Variants of a minibinder against a protein-tyrosine-phosphatase

The target is a protein-tyrosine-phosphatase from Pseudomonadota.

Target sequence: MPLASTRTPMRVLFICTKNRLRSPTAEQVFANWPGVETASAGVNRDADNPVSPELLEWAELILVMESRHRRKLAEKFRRQLGNKPIYSLNIPDDYAYMDPALVHVLQQRVPPYLSR

Starting binder: ESPYRRMLKAMLSMVNIAFGETYGEIHRIENSKRPDKKRIKELRKTLKILYRMKRRILMALAQ

Here is the predicted structure of the unmutated complex.
């Protein structure tokens, strides 16, 4: 391997309902995590960034806030998802953007998935 | 790492900062005594642009 080469970062997509509070917080909290690139989206059409086939294909790991988000993705995007790992963080819709309690829960639950 | 990839990572960092600032301002206005809904609508238009920019940067980095 060339000495100047770096590893391709893991592409992580955070998903909640409207992409206004939980998933943008997660995207920002982990934006500078070593070896990771983050994005966020919402399952609803009125989300700030609605889930798209292109974004799902980009993602190597999908972290949803609730199990119902995983089920909605599976219903609408089966082809694009294939065998992609999708896990629920089980974080309820109880937090404002960048709420310190939300940041703390994210910092506990997300890093185990970011190890390669 | 190529100079091109280093440039893309720098652009991504700047877009992520702009996201944080834009969402932070939306949150600040939403929690104010009389939220300016017109200003929030303008900031969400900015988010649309930032999401488009970020998508293009991420796709280029995935190449």
């Amino acid at each position: 391997m060339p000495l100047a080469s770096t590893r391709t970062p893991m592409r992580v997509l955070f998903i909640c309902t409207k992409n206004r509070l939980r998933s943008p917080t997660a995207e920002q909290v982990f934006a500078n995590w070593p070896g990771v690139e983050t994005a966020s989206a919402g399952v609803n059409r009125d989300a700030d960034n609605p889930v798209s086939p292109e974004l799902l294909e980009w993602a190597e790991l999908i972290l949803v806030m609730e199990s119902r988000h995983r089920r909605k993705l599976a219903e609408k995007f089966r082809r694009q998802l294939g065998n992609k790992p999708i896990y629920s963080l089980n974080i309820p819709d109880d937090y404002a953007y960048m709420d310190p309690a939300l940041v703390h829960v994210l910092q506990q639950r997300v890093p185990p998935y970011l190890s390669r | 790492e190529s100079p091109y990839r280093r440039m893309l990572k720098a652009m991504l960092s700047m877009v992520n900062i702009a996201f944080g600032e834009t969402y932070g301002e939306i949150h600040r206005i939403e929690n104010s005594k009389r939220p300016d809904k017109k200003r929030i609508k303008e900031l969400r238009k900015t988010l649309k642009i930032l999401y488009r920019m970020k998508r293009r940067i991420l796709m280029a980095l995935a190449q």

All structures and effects on binding described here are computed predictions, not laboratory measurements.

1. Problem: How is N16Y, in the binder's first helix, predicted to affect complex formation? Solution: Complex formation is predicted to be strongly disfavoured. N16 only grazes target E27, Q28 and A31, and with tyrosine the binder cannot be placed reliably. There may be too little room for a ring. The starting design remains the current lead.

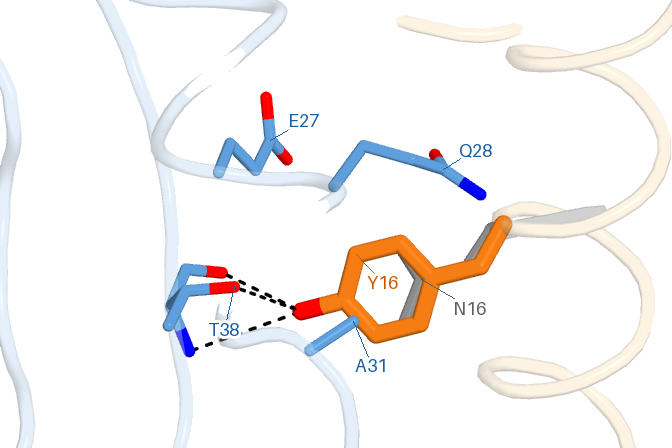
N16Y beside target E27, Q28, A31 and T38, with the old side chain gray, the new one orange and target residues blue. Dashes in these pictures mark polar contacts in a single prediction; a bond that most other predictions lack is treated as absent in the text.

2. Problem: Does A62F, in the second helix, make this a weaker binder? Solution: Yes, it is predicted to be weaker, and the edit is dropped. A62 brushes target R11 and W58, whereas phenylalanine lies against both and reaches target T8, P9 and E37. These added contacts do not explain the decline.

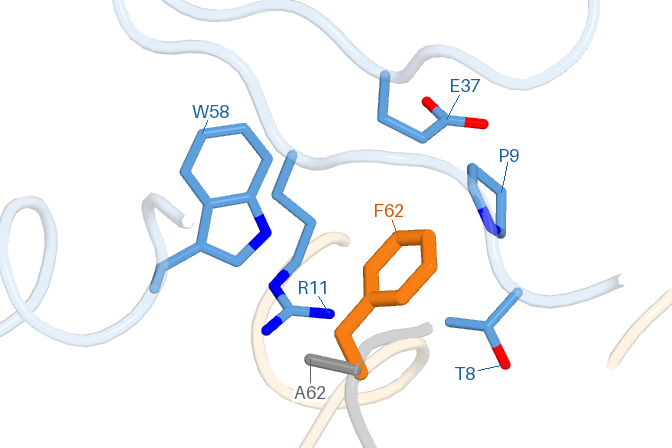
A62F with target T8, P9, R11, E37 and W58.

3. Problem: Does Y23N, in the first helix, give better affinity than the current lead has? Solution: Yes, predicted affinity is better, and this variant becomes the current lead. Y23 hydrogen-bonds to target D48 and the backbone of target N19, and rests against target R20, P24 and Y97. Asparagine keeps only the Y97 contact. The lost contacts do not explain the gain, though a smaller residue may let the helix settle more easily.

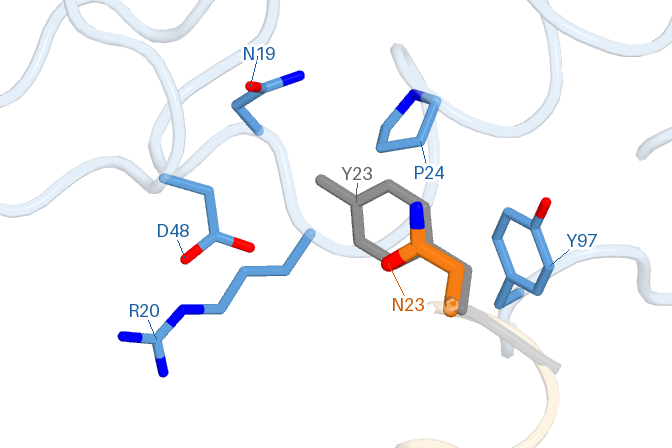
Y23N with target N19, R20, P24, D48 and Y97.

4. Problem: What does M59L, in the second helix, do to complex formation? Solution: It is predicted to have little effect, so M59 stays. Both hydrophobic side chains lie against target E54 and W58, suggesting that they do the same job, although binder R55 stops packing against target E54.

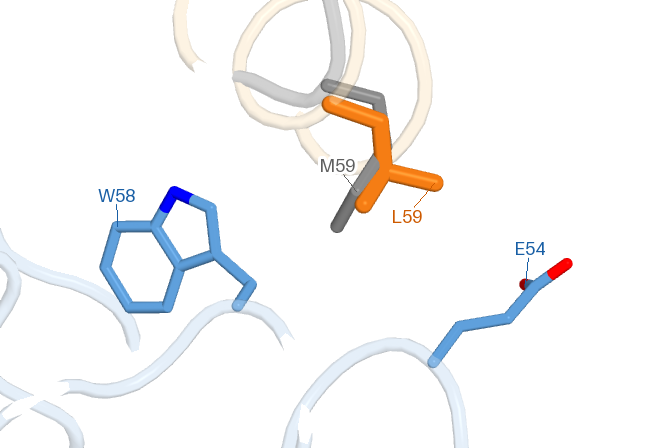
M59L with target E54 and W58.

5. Problem: Does L58K, in the second helix, weaken binding? Solution: Yes, predicted binding is far weaker, so L58 stays. Leucine nestles against target E37 and W58, while the lysine variant has no dependable bound arrangement. The tryptophan probably needs a nonpolar partner, and burying a charge beside it may be costly.

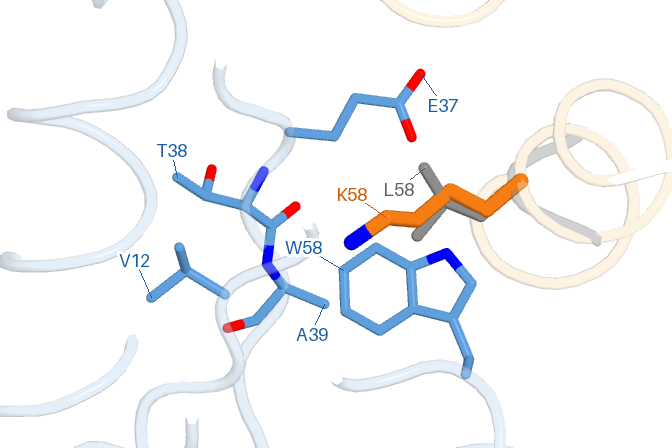
L58K laid onto the earlier design's pose, with target V12, E37, T38, A39 and W58.

6. Problem: Does H27L, in the first helix, improve on the current lead's affinity? Solution: No, predicted affinity is much poorer, so H27 stays. Histidine rests against target Y97, but leucine finds no lasting contact. The binder shifts, separating its R55 from target E54 and its L58 from target E37. The contact between the two rings may help orient the whole binder.

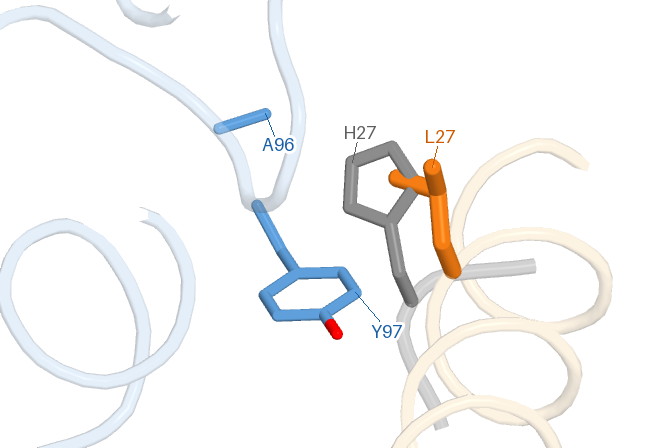
H27L with target A96 and Y97.

7. Problem: How does R55L, in the second helix, affect complex formation? Solution: Complex formation is predicted to be favoured, and this variant becomes the current lead. Arginine packs and forms a salt bridge with target E54, whereas the new leucine meets the target's own L55. Binder A62 gains contact with target R11, and binder M59 loses contact with target E54. Hydrophobic packing may be worth more here than a charge pair competing with water.

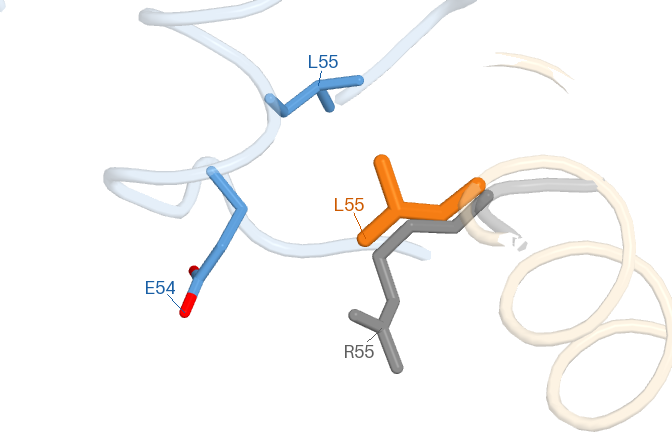
R55L with target E54 and L55.

8. Problem: With leucine now at binder position 55, does M59L make a weaker binder? Solution: Not weaker, just about equivalent in the prediction, so M59 stays. Either residue leans on target W58. A new salt bridge between binder R56 and target E54 brings no evident benefit.

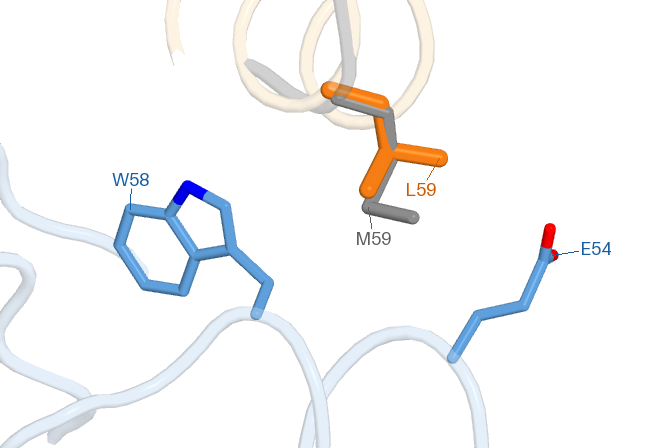
M59L with target E54 and W58.

9. Problem: Does G24I, in the first helix, give better affinity than the current lead has? Solution: No, predicted affinity is about equal, and G24 stays. Glycine and isoleucine both merely skim target Y97, so the added bulk appears to find little to grip.

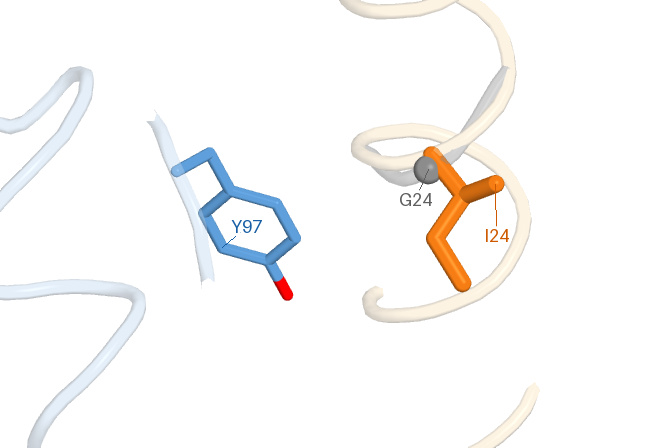
G24I with target Y97.

10. Problem: What effect does K54Y, in the second helix, have on complex formation? Solution: Complex formation is predicted to be strongly disfavoured, so K54 stays. Lysine forms a salt bridge with target E27 and a hydrogen bond to the backbone of target T38. With tyrosine, no convincing placement emerges. A bulky, neutral ring probably cannot replace the charged tip that serves both partners.

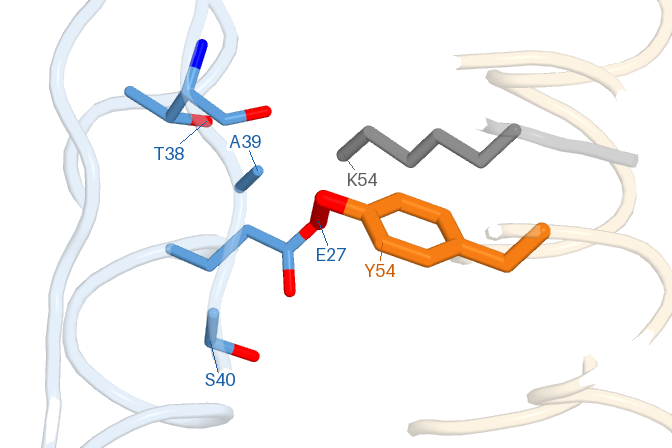
K54Y with target E27, T38, A39 and S40.

11. Problem: Is the binder weaker with K48H in its second helix? Solution: It is predicted to bind about as well, and K48 stays. Lysine hydrogen-bonds to the target backbone at A47 and D48. Histidine keeps the bond to D48 and also packs against that residue, which may offset the lost bond.

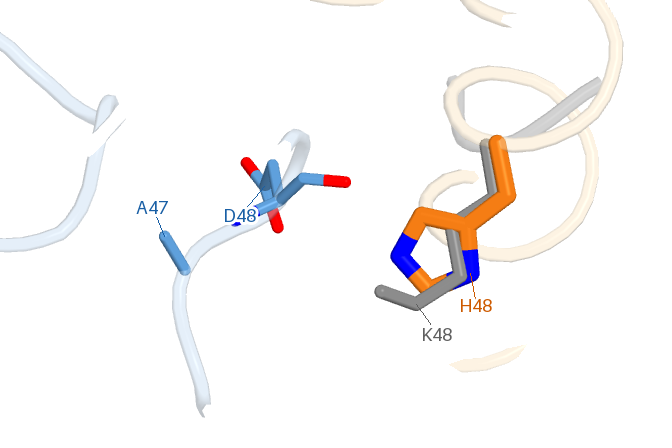
K48H with target A47 and D48.

12. Problem: Does F19I, in the first helix, raise affinity above the current lead's? Solution: Yes, predicted affinity is better, and this variant becomes the current lead. Phenylalanine presses against target P24 and E27, while isoleucine only grazes target E27 and Q28. Binder Y51 also loses its hydrogen bond to target N19. The contacts alone do not account for the gain, though reduced crowding is one possibility.

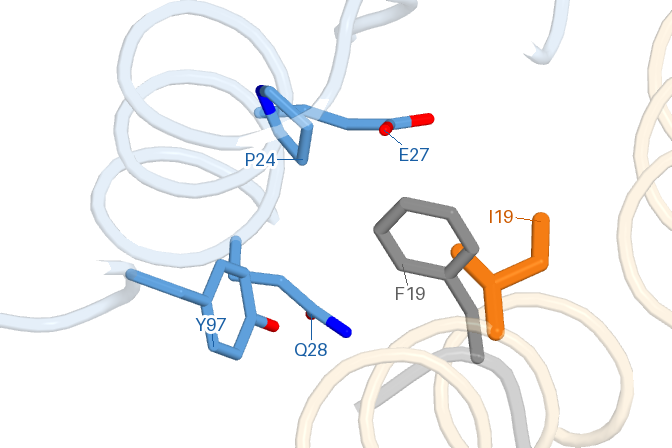
F19I with target P24, E27, Q28 and Y97.

13. Problem: How does complex formation respond to L61K, in the second helix? Solution: It is predicted to be largely unaffected, so L61 stays. Leucine scarcely reaches target E37, whereas lysine lies against it and forms a salt bridge. Near the binder's end, this pair may be too exposed to water to add much.

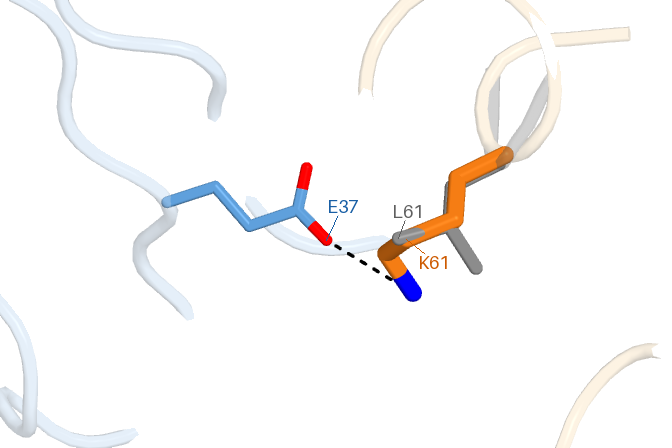
L61K with target E37.

14. Problem: Does R44Y, in the second helix, make a weaker binder? Solution: No, predicted binding is about equivalent, and R44 stays. Arginine forms a salt bridge with target D48 but sits against the like-charged target R20. Tyrosine instead hydrogen-bonds to R20 and packs against D48. Target R20 also gains contact with binder H27 and a salt bridge with binder E30, while binder K48 loses its bonds to the target backbone. The gains and losses may cancel.

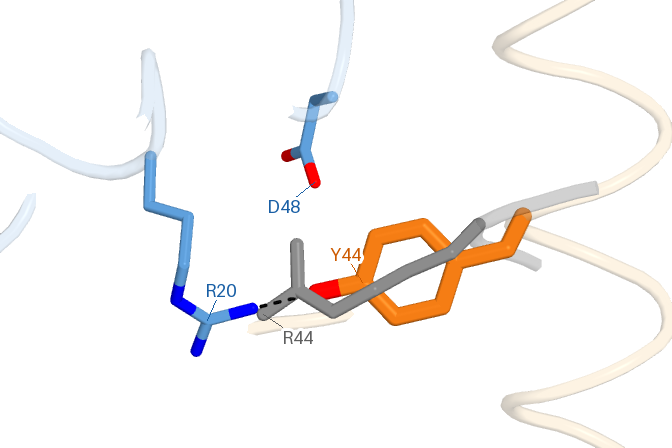
R44Y with target R20 and D48.

15. Problem: Does N23H, in the first helix, give better affinity than the current lead has? Solution: No, predicted affinity is about equal, so N23 stays. Histidine keeps the contact with target Y97 and adds target P24, while binder Y51 gains hydrogen bonds to target E27 and S40. These additions bring no clear advantage, and either modestly sized polar residue seems to fit.

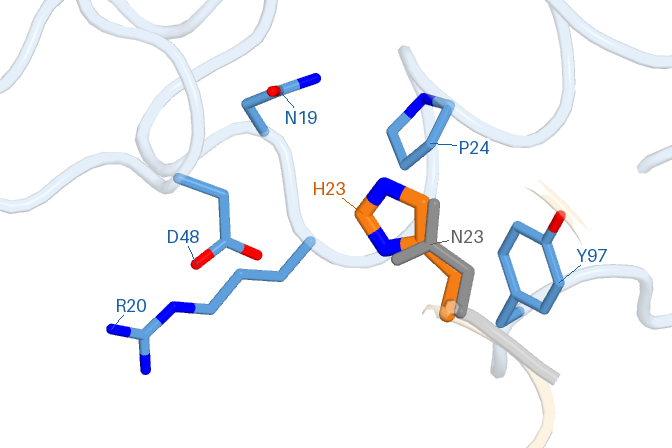
N23H with target N19, R20, P24, D48 and Y97.

16. Problem: What does Y51N, in the second helix, do to complex formation? Solution: Little change is predicted, and Y51 stays. Tyrosine lies along target loop residues D48 and N49, while asparagine meets only N49. The ring therefore seems dispensable in the current lead.

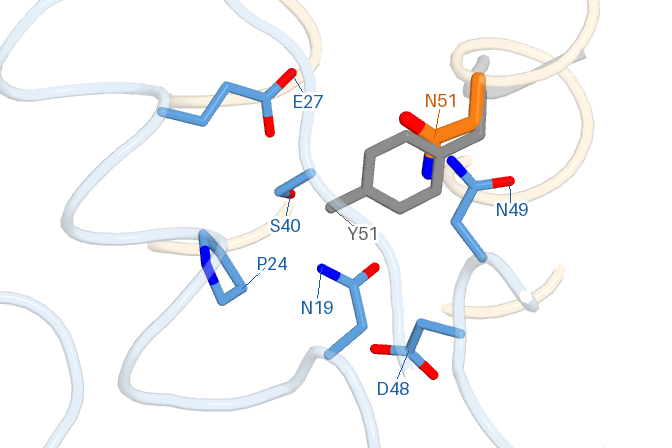
Y51N with target N19, P24, E27, S40, D48 and N49.

17. Problem: Does M59I, in the second helix, weaken binding? Solution: No, it is predicted to be about equivalent, so M59 stays. Methionine rests on target W58, whereas isoleucine only brushes target E54 and W58. A new salt bridge from binder R56 to target E54 may compensate, or close packing here may matter little.

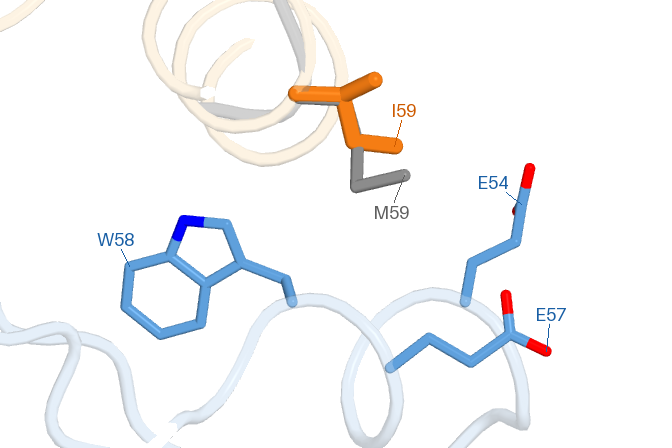
M59I with target E54, E57 and W58.

18. Problem: Does K9R, in the first helix, improve on the current lead's affinity? Solution: No, predicted affinity is about equal, and K9 stays. Lysine has no persistent target contact, while arginine forms a salt bridge with target E37. As with L61K, pairing with this glutamate appears to add little.

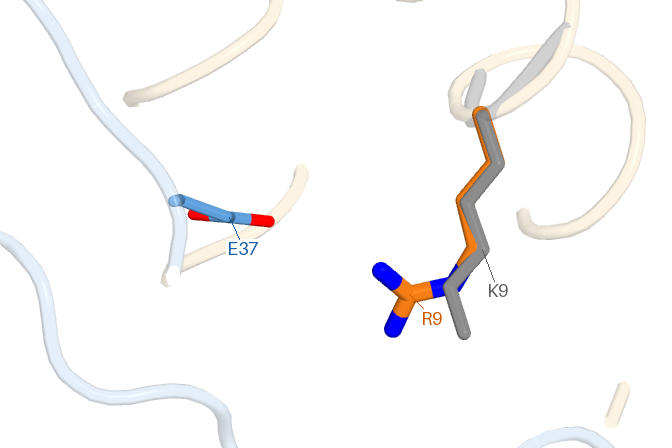
K9R with target E37.

The best design overall carries Y23N, R55L and F19I. It has a confidently modelled interface and is predicted to bind far better than the starting design.

Final binder: ESPYRRMLKAMLSMVNIAIGETNGEIHRIENSKRPDKKRIKELRKTLKILYRMKLRILMALAQ

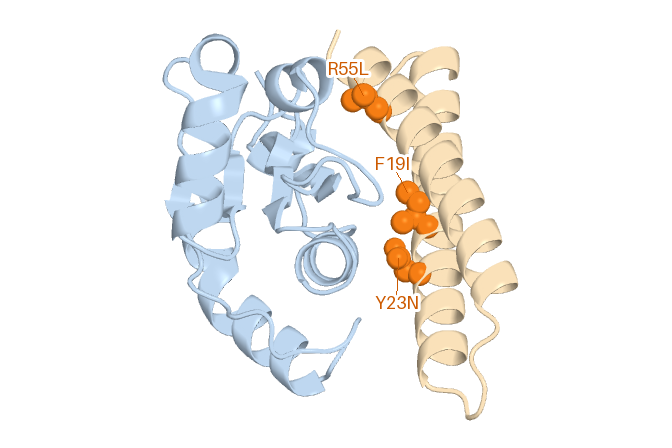
The final complex, with the target pale blue, the binder pale orange and the side chains that differ from the start as orange spheres.

For this target, the predictions favour a binder anchored by lysine at 54, meeting target E27 and the T38 backbone, leucine at 58 against target W58, and histidine at 27 against target Y97. Only one replacement is tested at each, so other side chains might also serve. They also favour hydrophobic leucine over arginine at binder position 55, isoleucine over phenylalanine at 19, and a modestly sized polar residue at 23. Binder positions 9, 24, 44, 48, 51, 59 and 61 tolerate the edits tried, and extra salt bridges to target E37 bring no predicted gain.

The predictions argue against large aromatic residues at binder positions 16, 19, 23, 54 and 62, lysine at 58 and leucine at 27. Side chains that suit the local space and chemistry appear to matter more than simply adding contacts.